# Tuning a minibinder against an Actinomycetota cupin

The target is a cupin from Actinomycetota.

Target sequence: METRLIDIGREKFASEIWGRAPLLTRRAGTFADLFSVEAVDELISRRGLRTPFLRVAKDGTTLPDSSFTSPGGVGATISDQLDDTMLWRNLADGATLVLQALHRTWEPISQFGTALSDELGHPVQVNAYITPPRNQGFSHHYDVHDVFVVQIEGTKRWVIHEPVHPAPLRNQPWTDHRPAVARAATEPACIDTVLEPGDCLYLPRGWIHAAEARGEISIHLTVGIHTWTRHALAEHLTRAALAALGDDPGMRGALPMGIDDPNDEVTAVREHLIAAIANADVTSLFHRARREQARPAPLGPLAQFAAVHDLGPDTTVKLRSALYARLEGSHLVTRVGRVTVADDELPSVTRLLDGGSHPTKTLGTDLVERLLRAGILVPAEQ

Starting binder sequence: MSSDESELLANQILNLFIFYVFDYIGTPEEIEEVFELIDKNKDDLSPENREKLEKMKKEYKEKI

Predicted complex (target, then binder):
Amino acid sequence: METRLIDIGREKFASEIWGRAPLLTRRAGTFADLFSVEAVDELISRRGLRTPFLRVAKDGTTLPDSSFTSPGGVGATISDQLDDTMLWRNLADGATLVLQALHRTWEPISQFGTALSDELGHPVQVNAYITPPRNQGFSHHYDVHDVFVVQIEGTKRWVIHEPVHPAPLRNQPWTDHRPAVARAATEPACIDTVLEPGDCLYLPRGWIHAAEARGEISIHLTVGIHTWTRHALAEHLTRAALAALGDDPGMRGALPMGIDDPNDEVTAVREHLIAAIANADVTSLFHRARREQARPAPLGPLAQFAAVHDLGPDTTVKLRSALYARLEGSHLVTRVGRVTVADDELPSVTRLLDGGSHPTKTLGTDLVERLLRAGILVPAEQ
Amino acid sequence: MSSDESELLANQILNLFIFYVFDYIGTPEEIEEVFELIDKNKDDLSPENREKLEKMKKEYKEKI
């Protein structure tokens, strides 16, 4: 983050900007290793991509899939492969191309998204917008996720206004506040700028924005951050408490026959619910929910097979990314499973959790083999 | 609502759907929230986008 997306240091970003204010970073870095014109052409022409991971929009409408897909030529089972000739015509006619979920389809973005998600502690989604010259811009709106806008190619104008509904939840889209958004858009912008390649714009959710194409093709990434909220913690806490009430025969009991005024019943239920909330283990609920939401880095099954069968003292290994691995007592708990760790193995597991690549001889062959078989360690690339 | 505003809404809902539902990352409650968002906003979506999202929702529900 600090060396690629922002120029104000991590601690200042966390305390002053995160969820609070936009941040424009000029020339935050070069992103040619991450994405490019060549990457767009590779994805469209050479990777066998299909819907829904590309959309085409023109004149404010999504074009039908038939306007940019054709049969894959391997029989009737592939009917929606991207057609680069049709996509060229759509782009030439002024349509915007949207590559969805690049964190799944483009390895440099997958690695970047995983590392960023680990650093932020919140999950990320990466899309790309390819906008032809002189495309009509988008109306003013806000998103329900935070975003880093990363300019890759060409330029695009961005206009930013303060929220009319700060920190919106996912079910509070801008259309709930459409008239207030429209009124705010008539006021002076707090940011009105042209993004150039290498520029990065952070927008917290709820910040009103519009973007406008200029006289050249524009490519930008949207690094969407689907933040955990205090409201989400409250939902998890309440659900755990409600489940605990279900174990109480008194709470399973029927309300009285003929009940019309539930006030005494509500008082008793409230007291039980408050007690159940006080007893819930919120920390464990949070870690479990985070682990379930994690998308582990892809496993290379053949590389894994070779690592186990050719395991020797000099074989280097590392923790598989995005497992949300932690020690909980004598257990290494991860997204993909849990493993009991002996007391004499704890120093080795701690070193693995601290990161980096390690020779097997420094960790112990039996431990390394068990963790490779569990898909928790992967061979380090040479 | 204008056609470009309707497209922006559809894009936001589709992004949430892909992230929480299609990738099976969301909790059951987060997934239902996305479905309710589709229902809440159905009159503001274009016919094409509404049909697409409703089909995706139906296919997910039948799968489970």

Every structure and binding verdict here is computed rather than measured.

## 1. Leu9 to Lys

Problem: In the starting binder, our initial parent sequence, Leu9 on the first helix rests against target Thr175. What's the predicted binding verdict on Leu9 to Lys?

Solution: Indifferent: no real change is predicted, so the parent sequence stays. Lysine still touches Thr175 and adds a hydrogen bond to it, suggesting that this spot tolerates a long polar side chain.

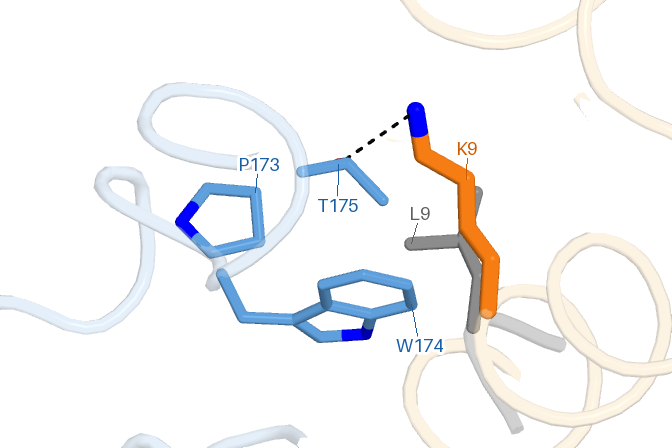
Leu9 to Lys, with the old side chain gray, the new one orange, and target Pro173, Trp174 and Thr175 blue. Dashes in these pictures mark polar contacts in a single prediction; a bond that most other predictions lack is treated as absent in the text.

## 2. Glu7 to Met, Leu9 to Phe, Glu33 to His

Problem: Binder Glu7 pairs with target Arg55 and hydrogen-bonds to Thr62. Binder Leu9 touches target Thr175, and Glu33, on the second helix, pairs with target Arg170. Do these replacements reduce predicted affinity?

Solution: Yes, modelled affinity seems to decrease, and the mutant is dropped. Phe9 adds contact with target Pro173, but both salt bridges vanish. Their loss is a plausible cause, though no replacement is isolated.

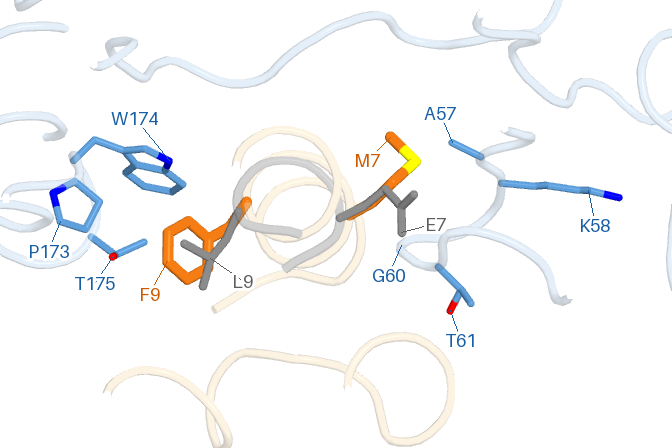
Glu7 to Met and Leu9 to Phe, with target Ala57, Gly60, Thr61, Pro173 and Thr175.

## 3. Phe19 to Met

Problem: Phe19, on the binder's first helix, lies against target Pro123, Gln125 and His226. Is Phe19 to Met harmful or helpful?

Solution: Helpful, by prediction, and this becomes the parent sequence. Methionine keeps the same partners, while binder Asp23 and Tyr24 gain hydrogen bonds to target His103 and Gln293, respectively. Its flexibility may let these neighbours settle.

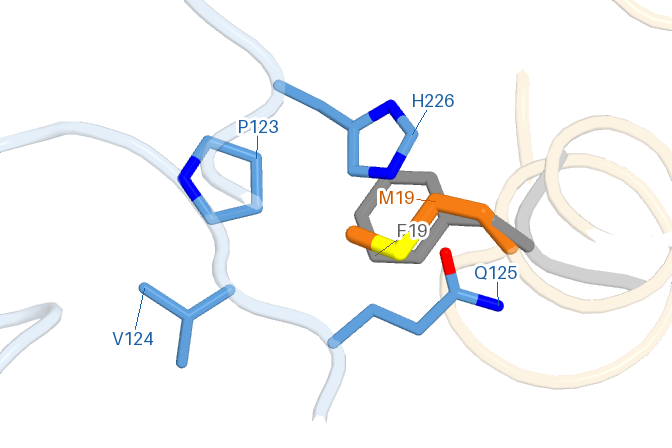
Phe19 to Met, with target Pro123, Gln125 and His226.

## 4. Ile18 to His

Problem: Next door, binder Ile18 touches target Gln100. Is Ile18 to His an upgrade?

Solution: No, a predicted downgrade, so it is set aside. Histidine touches target Pro52 instead, and binder Asn15 loses its backbone hydrogen bond to target Gln125. In this sequence, the ring may disturb how the helix sits.

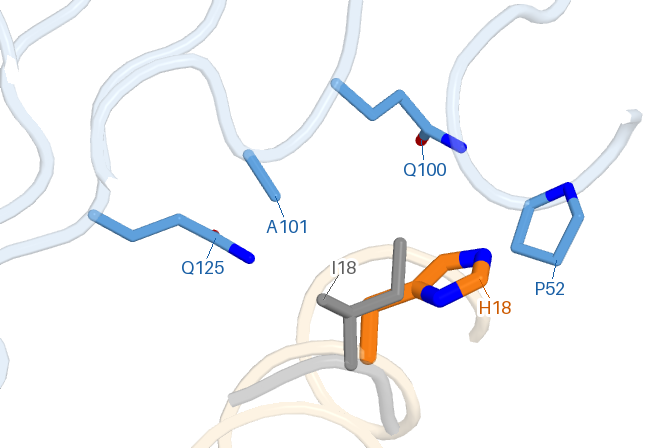
Ile18 to His, with target Pro52, Gln100 and Gln125.

## 5. Leu16 to Asp

Problem: Leu16, on the binder's first helix, nestles against target Val144 and Arg170. Is Leu16 to Asp likely to strengthen modelled binding?

Solution: No, it is predicted to weaken it, and leucine stays. Aspartate hydrogen-bonds to target His145 but leaves both former partners. A short, charged group probably substitutes poorly for hydrophobic packing beside Val144.

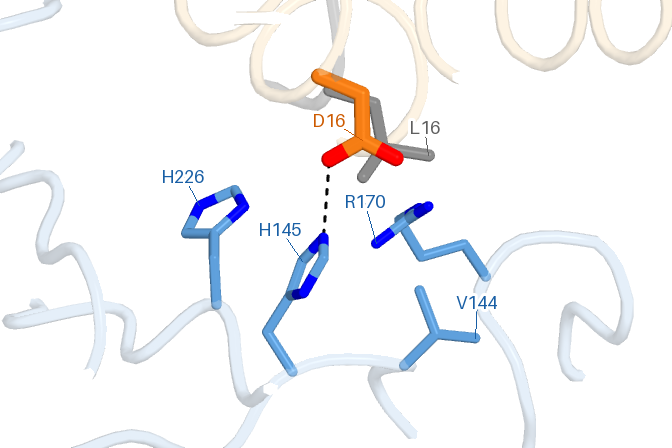
Leu16 to Asp, with target Val144, His145 and Arg170.

## 6. Ser3 to Ala, Asn15 to Pro, Glu30 to Gln

Problem: Binder Ser3 grazes the target's Gly60 loop, Asn15 hydrogen-bonds to target Gln125 and Asn127, and Glu30 pairs with target Arg170. What's the predicted binding verdict on these replacements?

Solution: Unfavorable: much weaker predicted binding, and the parent sequence stands. Ala3 meets Gly60, but the Asn127 bond and the salt bridge from position 30 disappear. Proline also tends to distort helices, making it a suspect, though the blame cannot be apportioned.

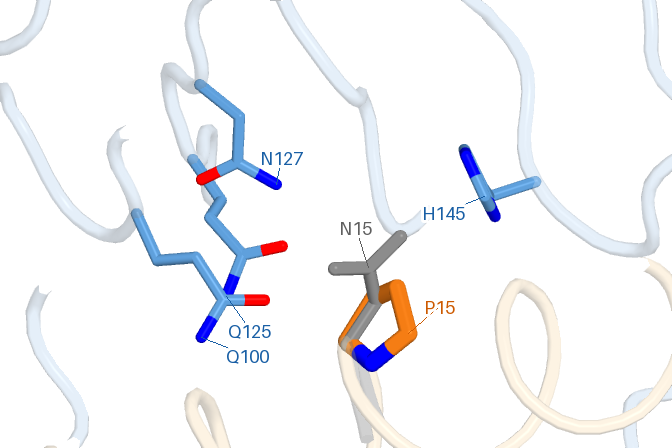
Asn15 to Pro, with target Gln125 and Asn127.

## 7. Ser3 to Pro, Ile18 to His, Asn41 to Trp

Problem: Binder Ser3 skims the target's Gly60 loop, Ile18 touches target Gln100, and Asn41, on the second helix, hardly reaches target Thr175. Do these replacements reduce predicted affinity?

Solution: No, modelled affinity seems steady, and none is kept. Pro3 stays peripheral, His18 touches target Pro52 and hydrogen-bonds to Gln100, and Trp41 covers target Pro173 and Thr175. Since histidine alone fares worse, tryptophan's packing may be compensating.

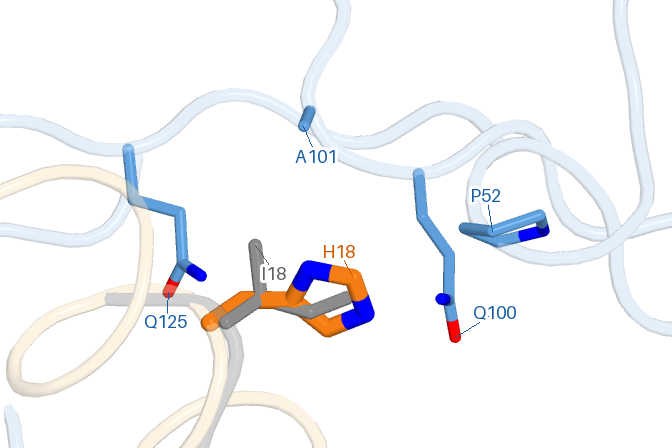
Ile18 to His, with target Pro52, Gln100 and Ala101.

## 8. Glu29 to Tyr

Problem: Glu29, on the binder's second helix, lies against target Arg239. Is Glu29 to Tyr harmful or helpful?

Solution: Very harmful, by prediction, so glutamate stays. The mutant cannot be placed reliably on the target, leaving no contacts to interpret. A negative charge may suit this arginine better than a bulky ring does.

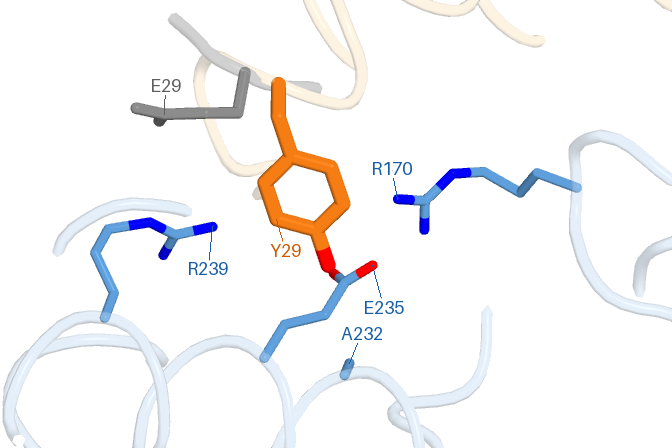
Glu29 to Tyr, overlaid on the parent's pose, with target Arg170, Glu235 and Arg239.

## 9. Asp4 to Asn, Gln12 to Arg, Glu30 to Gln

Problem: Binder Asp4 hydrogen-bonds to target Ser139, Gln12 bonds to the backbone of target Tyr142, and Glu30 pairs with target Arg170. Is this combination an upgrade?

Solution: No, a large predicted downgrade, and it is discarded. Arg12 forms a salt bridge with target Asp143, but all the bonds just described are lost. Any of the replacements could contribute.

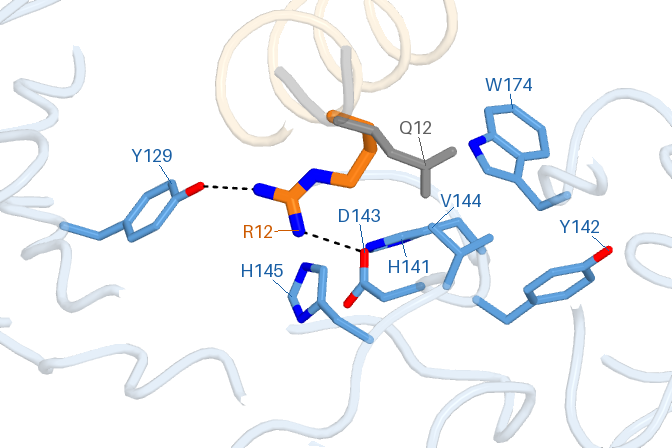
Gln12 to Arg, with target Tyr129, Tyr142 and Asp143.

## 10. Gln12 to Arg

Problem: Gln12, midway along the binder's first helix, bonds to the backbone of target Tyr142. Is Gln12 to Arg alone likely to strengthen modelled binding?

Solution: No, it is predicted to weaken it greatly, so glutamine stays. Arginine pairs with target Asp143 and hydrogen-bonds to Tyr129 and His141. Yet the backbone bond goes, and binder Leu8 and Leu16 lose target Ser139 and Val144, respectively. Arginine is probably too long for this site, despite its complementary charge.

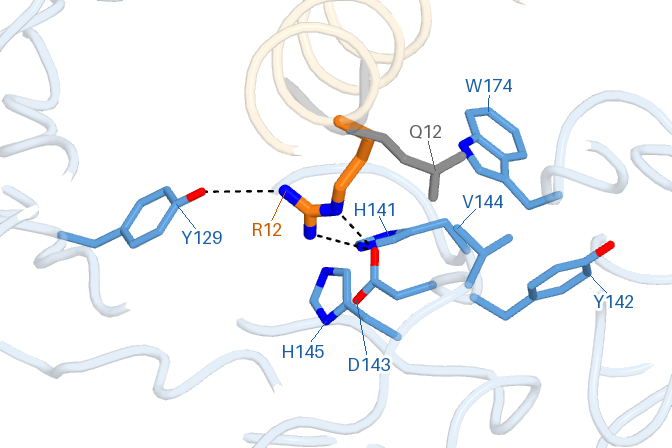
Gln12 to Arg, with target Tyr129, His141, Tyr142 and Asp143.

## 11. Met19 to Phe, Asn41 to Trp, Lys52 to Tyr

Problem: Binder Met19 touches target Pro123, Gln125 and His226. Binder Asn41 grazes target Thr175, and Lys52, on the third helix, pairs with target Asp65. What's the predicted binding verdict on these replacements?

Solution: Favorable: stronger predicted binding, giving a new parent sequence. Phe19 keeps the same partners, and Trp41 spreads over target Pro173, Thr175 and Asp176. Tyr52 touches target Thr62 and hydrogen-bonds to Asp65. Methionine earlier beats phenylalanine at 19, so the gain plausibly comes from one or both of the other rings.

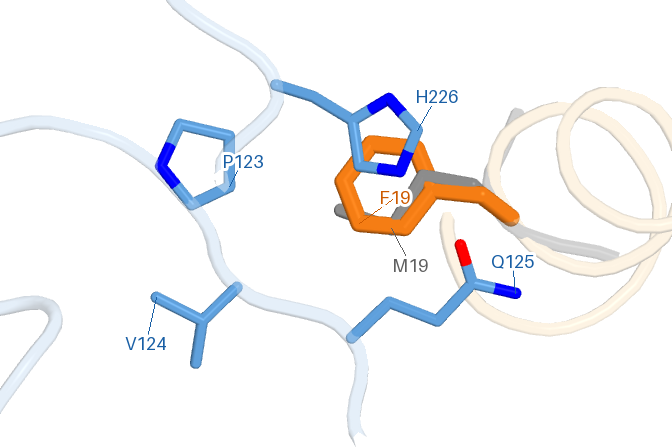
Met19 to Phe, with target Pro123, Gln125 and His226.

## 12. Leu14 to Phe, Asn15 to Ser, Leu37 to Lys

Problem: Binder Leu14 leans on target Arg55, Asn15 bonds to target Gln125 and Asn127, and Leu37 touches target Pro173. Do these replacements reduce predicted affinity?

Solution: Yes, modelled affinity seems to fall sharply, and the mutant is dropped. Phe14 adds target Thr62, Lys37 trades Pro173 for a bond to target Arg170's backbone, and Ser15 holds Gln125 but loses Asn127. That loss recurs from mutant 6, hinting that Asn15 matters, though neither mutant isolates it.

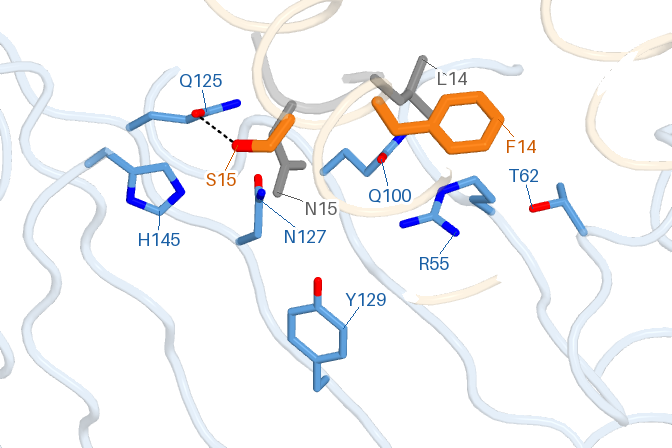
Asn15 to Ser and Leu14 to Phe, with target Arg55, Thr62, Gln125 and Asn127.

## 13. Asn11 to Trp, Glu30 to Trp, Trp41 to Ser

Problem: Binder Asn11 hydrogen-bonds to target Arg55, Glu30 pairs with target Arg170, and Trp41 covers the target's Pro173 loop. Are these replacements harmful or helpful?

Solution: Neither, by prediction, so the parent sequence stays. Trp11 packs broadly around target Arg55 and Phe138, and Trp30 around target His226 and Trp228. Ser41 makes no lasting contact, and position 30 loses its salt bridge, so gains and losses may cancel.

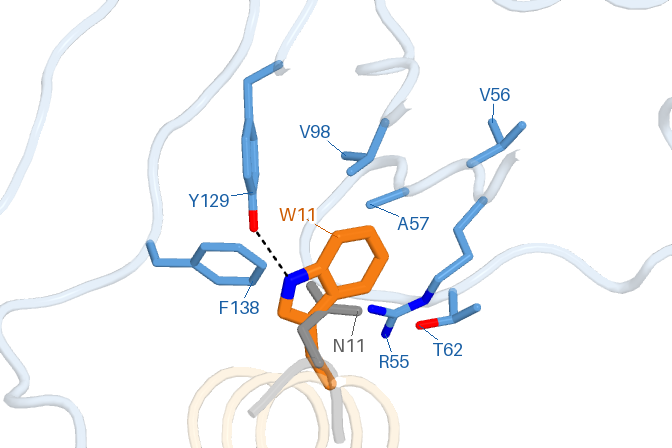
Asn11 to Trp, with target Arg55, Val98, Tyr129 and Phe138.

## 14. Met1 to Gln, Tyr24 to Leu, Tyr52 to Leu

Problem: Binder Met1 brushes target Thr175 and Arg178. Tyr24, in a binder loop, touches target Gln293 and Ala294, and Tyr52 engages target Thr62 and Asp65. Is this combination an upgrade?

Solution: No, a large predicted downgrade, and nothing is kept. No trustworthy bound arrangement emerges, so contacts cannot explain the result. The tyrosines, which give up more than Met1 does, are the likelier losses to matter.

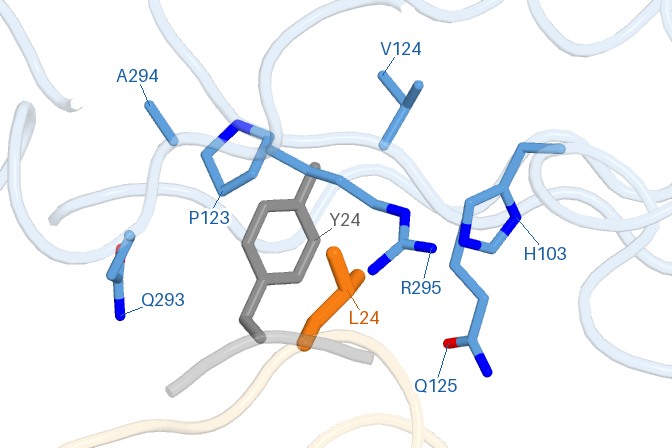
Tyr24 to Leu, overlaid on the parent's pose, with target Pro123, Gln293 and Ala294.

## 15. Glu5 to Asp, Leu9 to Met, Leu37 to Met

Problem: Binder Glu5 touches target Trp174 and pairs with Arg178. Binder Leu9 and Leu37 both meet target Pro173, with Leu9 also reaching Thr175. Are these replacements likely to strengthen modelled binding?

Solution: No, they are predicted to be neutral, and the parent sequence stands. Asp5 keeps both interactions, Met9 keeps Pro173, and Met37 shifts to target Arg170. Preserving charge and hydrophobic character probably explains the tolerance.

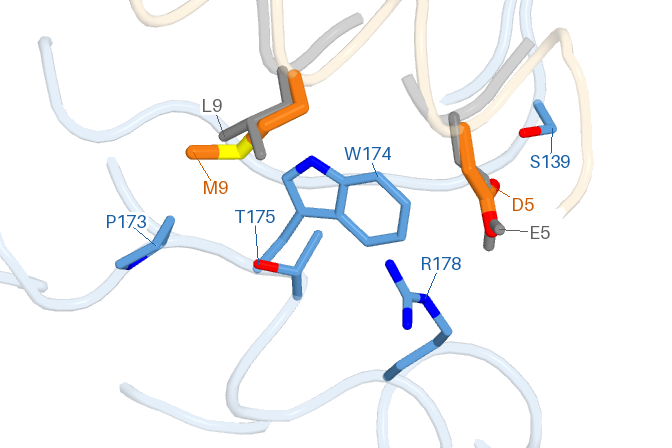
Glu5 to Asp and Leu9 to Met, with target Pro173, Trp174 and Arg178.

## 16. Ile18 to His, Ile25 to Met, Ser46 to Thr

Problem: Binder Ile18 now touches target Pro52 and Gln100. In the binder's loops, Ile25 only skims the region around target Gln293, and Ser46 has no stable contact. What's the predicted binding verdict on these replacements?

Solution: Favorable: stronger predicted binding, and all three are kept. His18 adds target Ala101, Met25 settles against target Gln293, Ala294 and Arg295, and Thr46 grazes target Gly60. Given histidine's earlier showing, methionine's longer reach is a plausible source of the gain, but it is never tested alone.

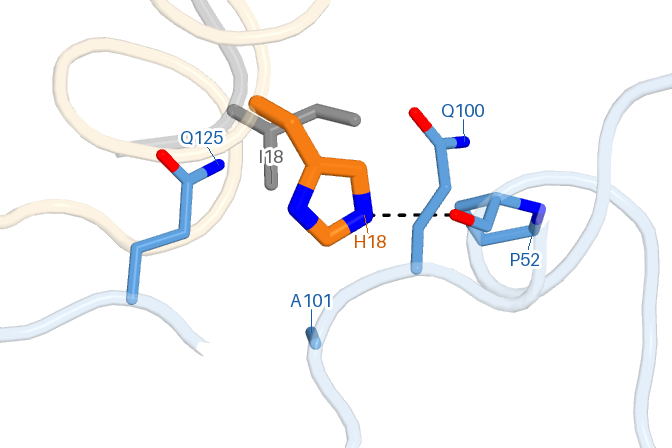
Ile18 to His, with target Pro52, Gln100 and Ala101.

## What this target wants from a binder

Mutant 16 is the best overall, with a confidently modelled interface and far better predicted binding than the start. It carries Ile18 to His, Ile25 to Met, Asn41 to Trp, Ser46 to Thr and Lys52 to Tyr.

Final sequence: MSSDESELLANQILNLFHFYVFDYMGTPEEIEEVFELIDKWKDDLTPENREYLEKMKKEYKEKI

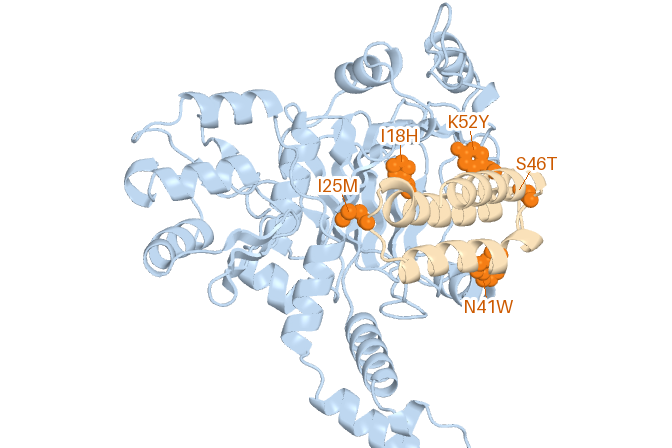
The final complex, with the target pale blue, the binder pale orange, and side chains that differ from the start as orange spheres.

Along the binder's first helix, the predictions favor neutral amides at the polar centre: Gln12 for target Tyr142's backbone and, less certainly, Asn15 for target Asn127. Beside them, they favor hydrophobic side chains, with Leu16 on target Val144 and Met or Phe at 19 near target Pro123. Position 9 is tolerant, while histidine at 18 depends on its company.

On the second helix, they favor acids facing target arginines: Glu29 at Arg239, and probably Glu30 and Glu33 at Arg170. Around the rim, they favor large side chains reaching the target, such as Met25, Trp41 and Tyr52, each supported only in combination.

The predictions argue against arginine at 12, aspartate at 16, tyrosine at 29 and probably proline at 15. They also suggest that a new salt bridge or hydrogen bond is a poor trade when it displaces existing packing.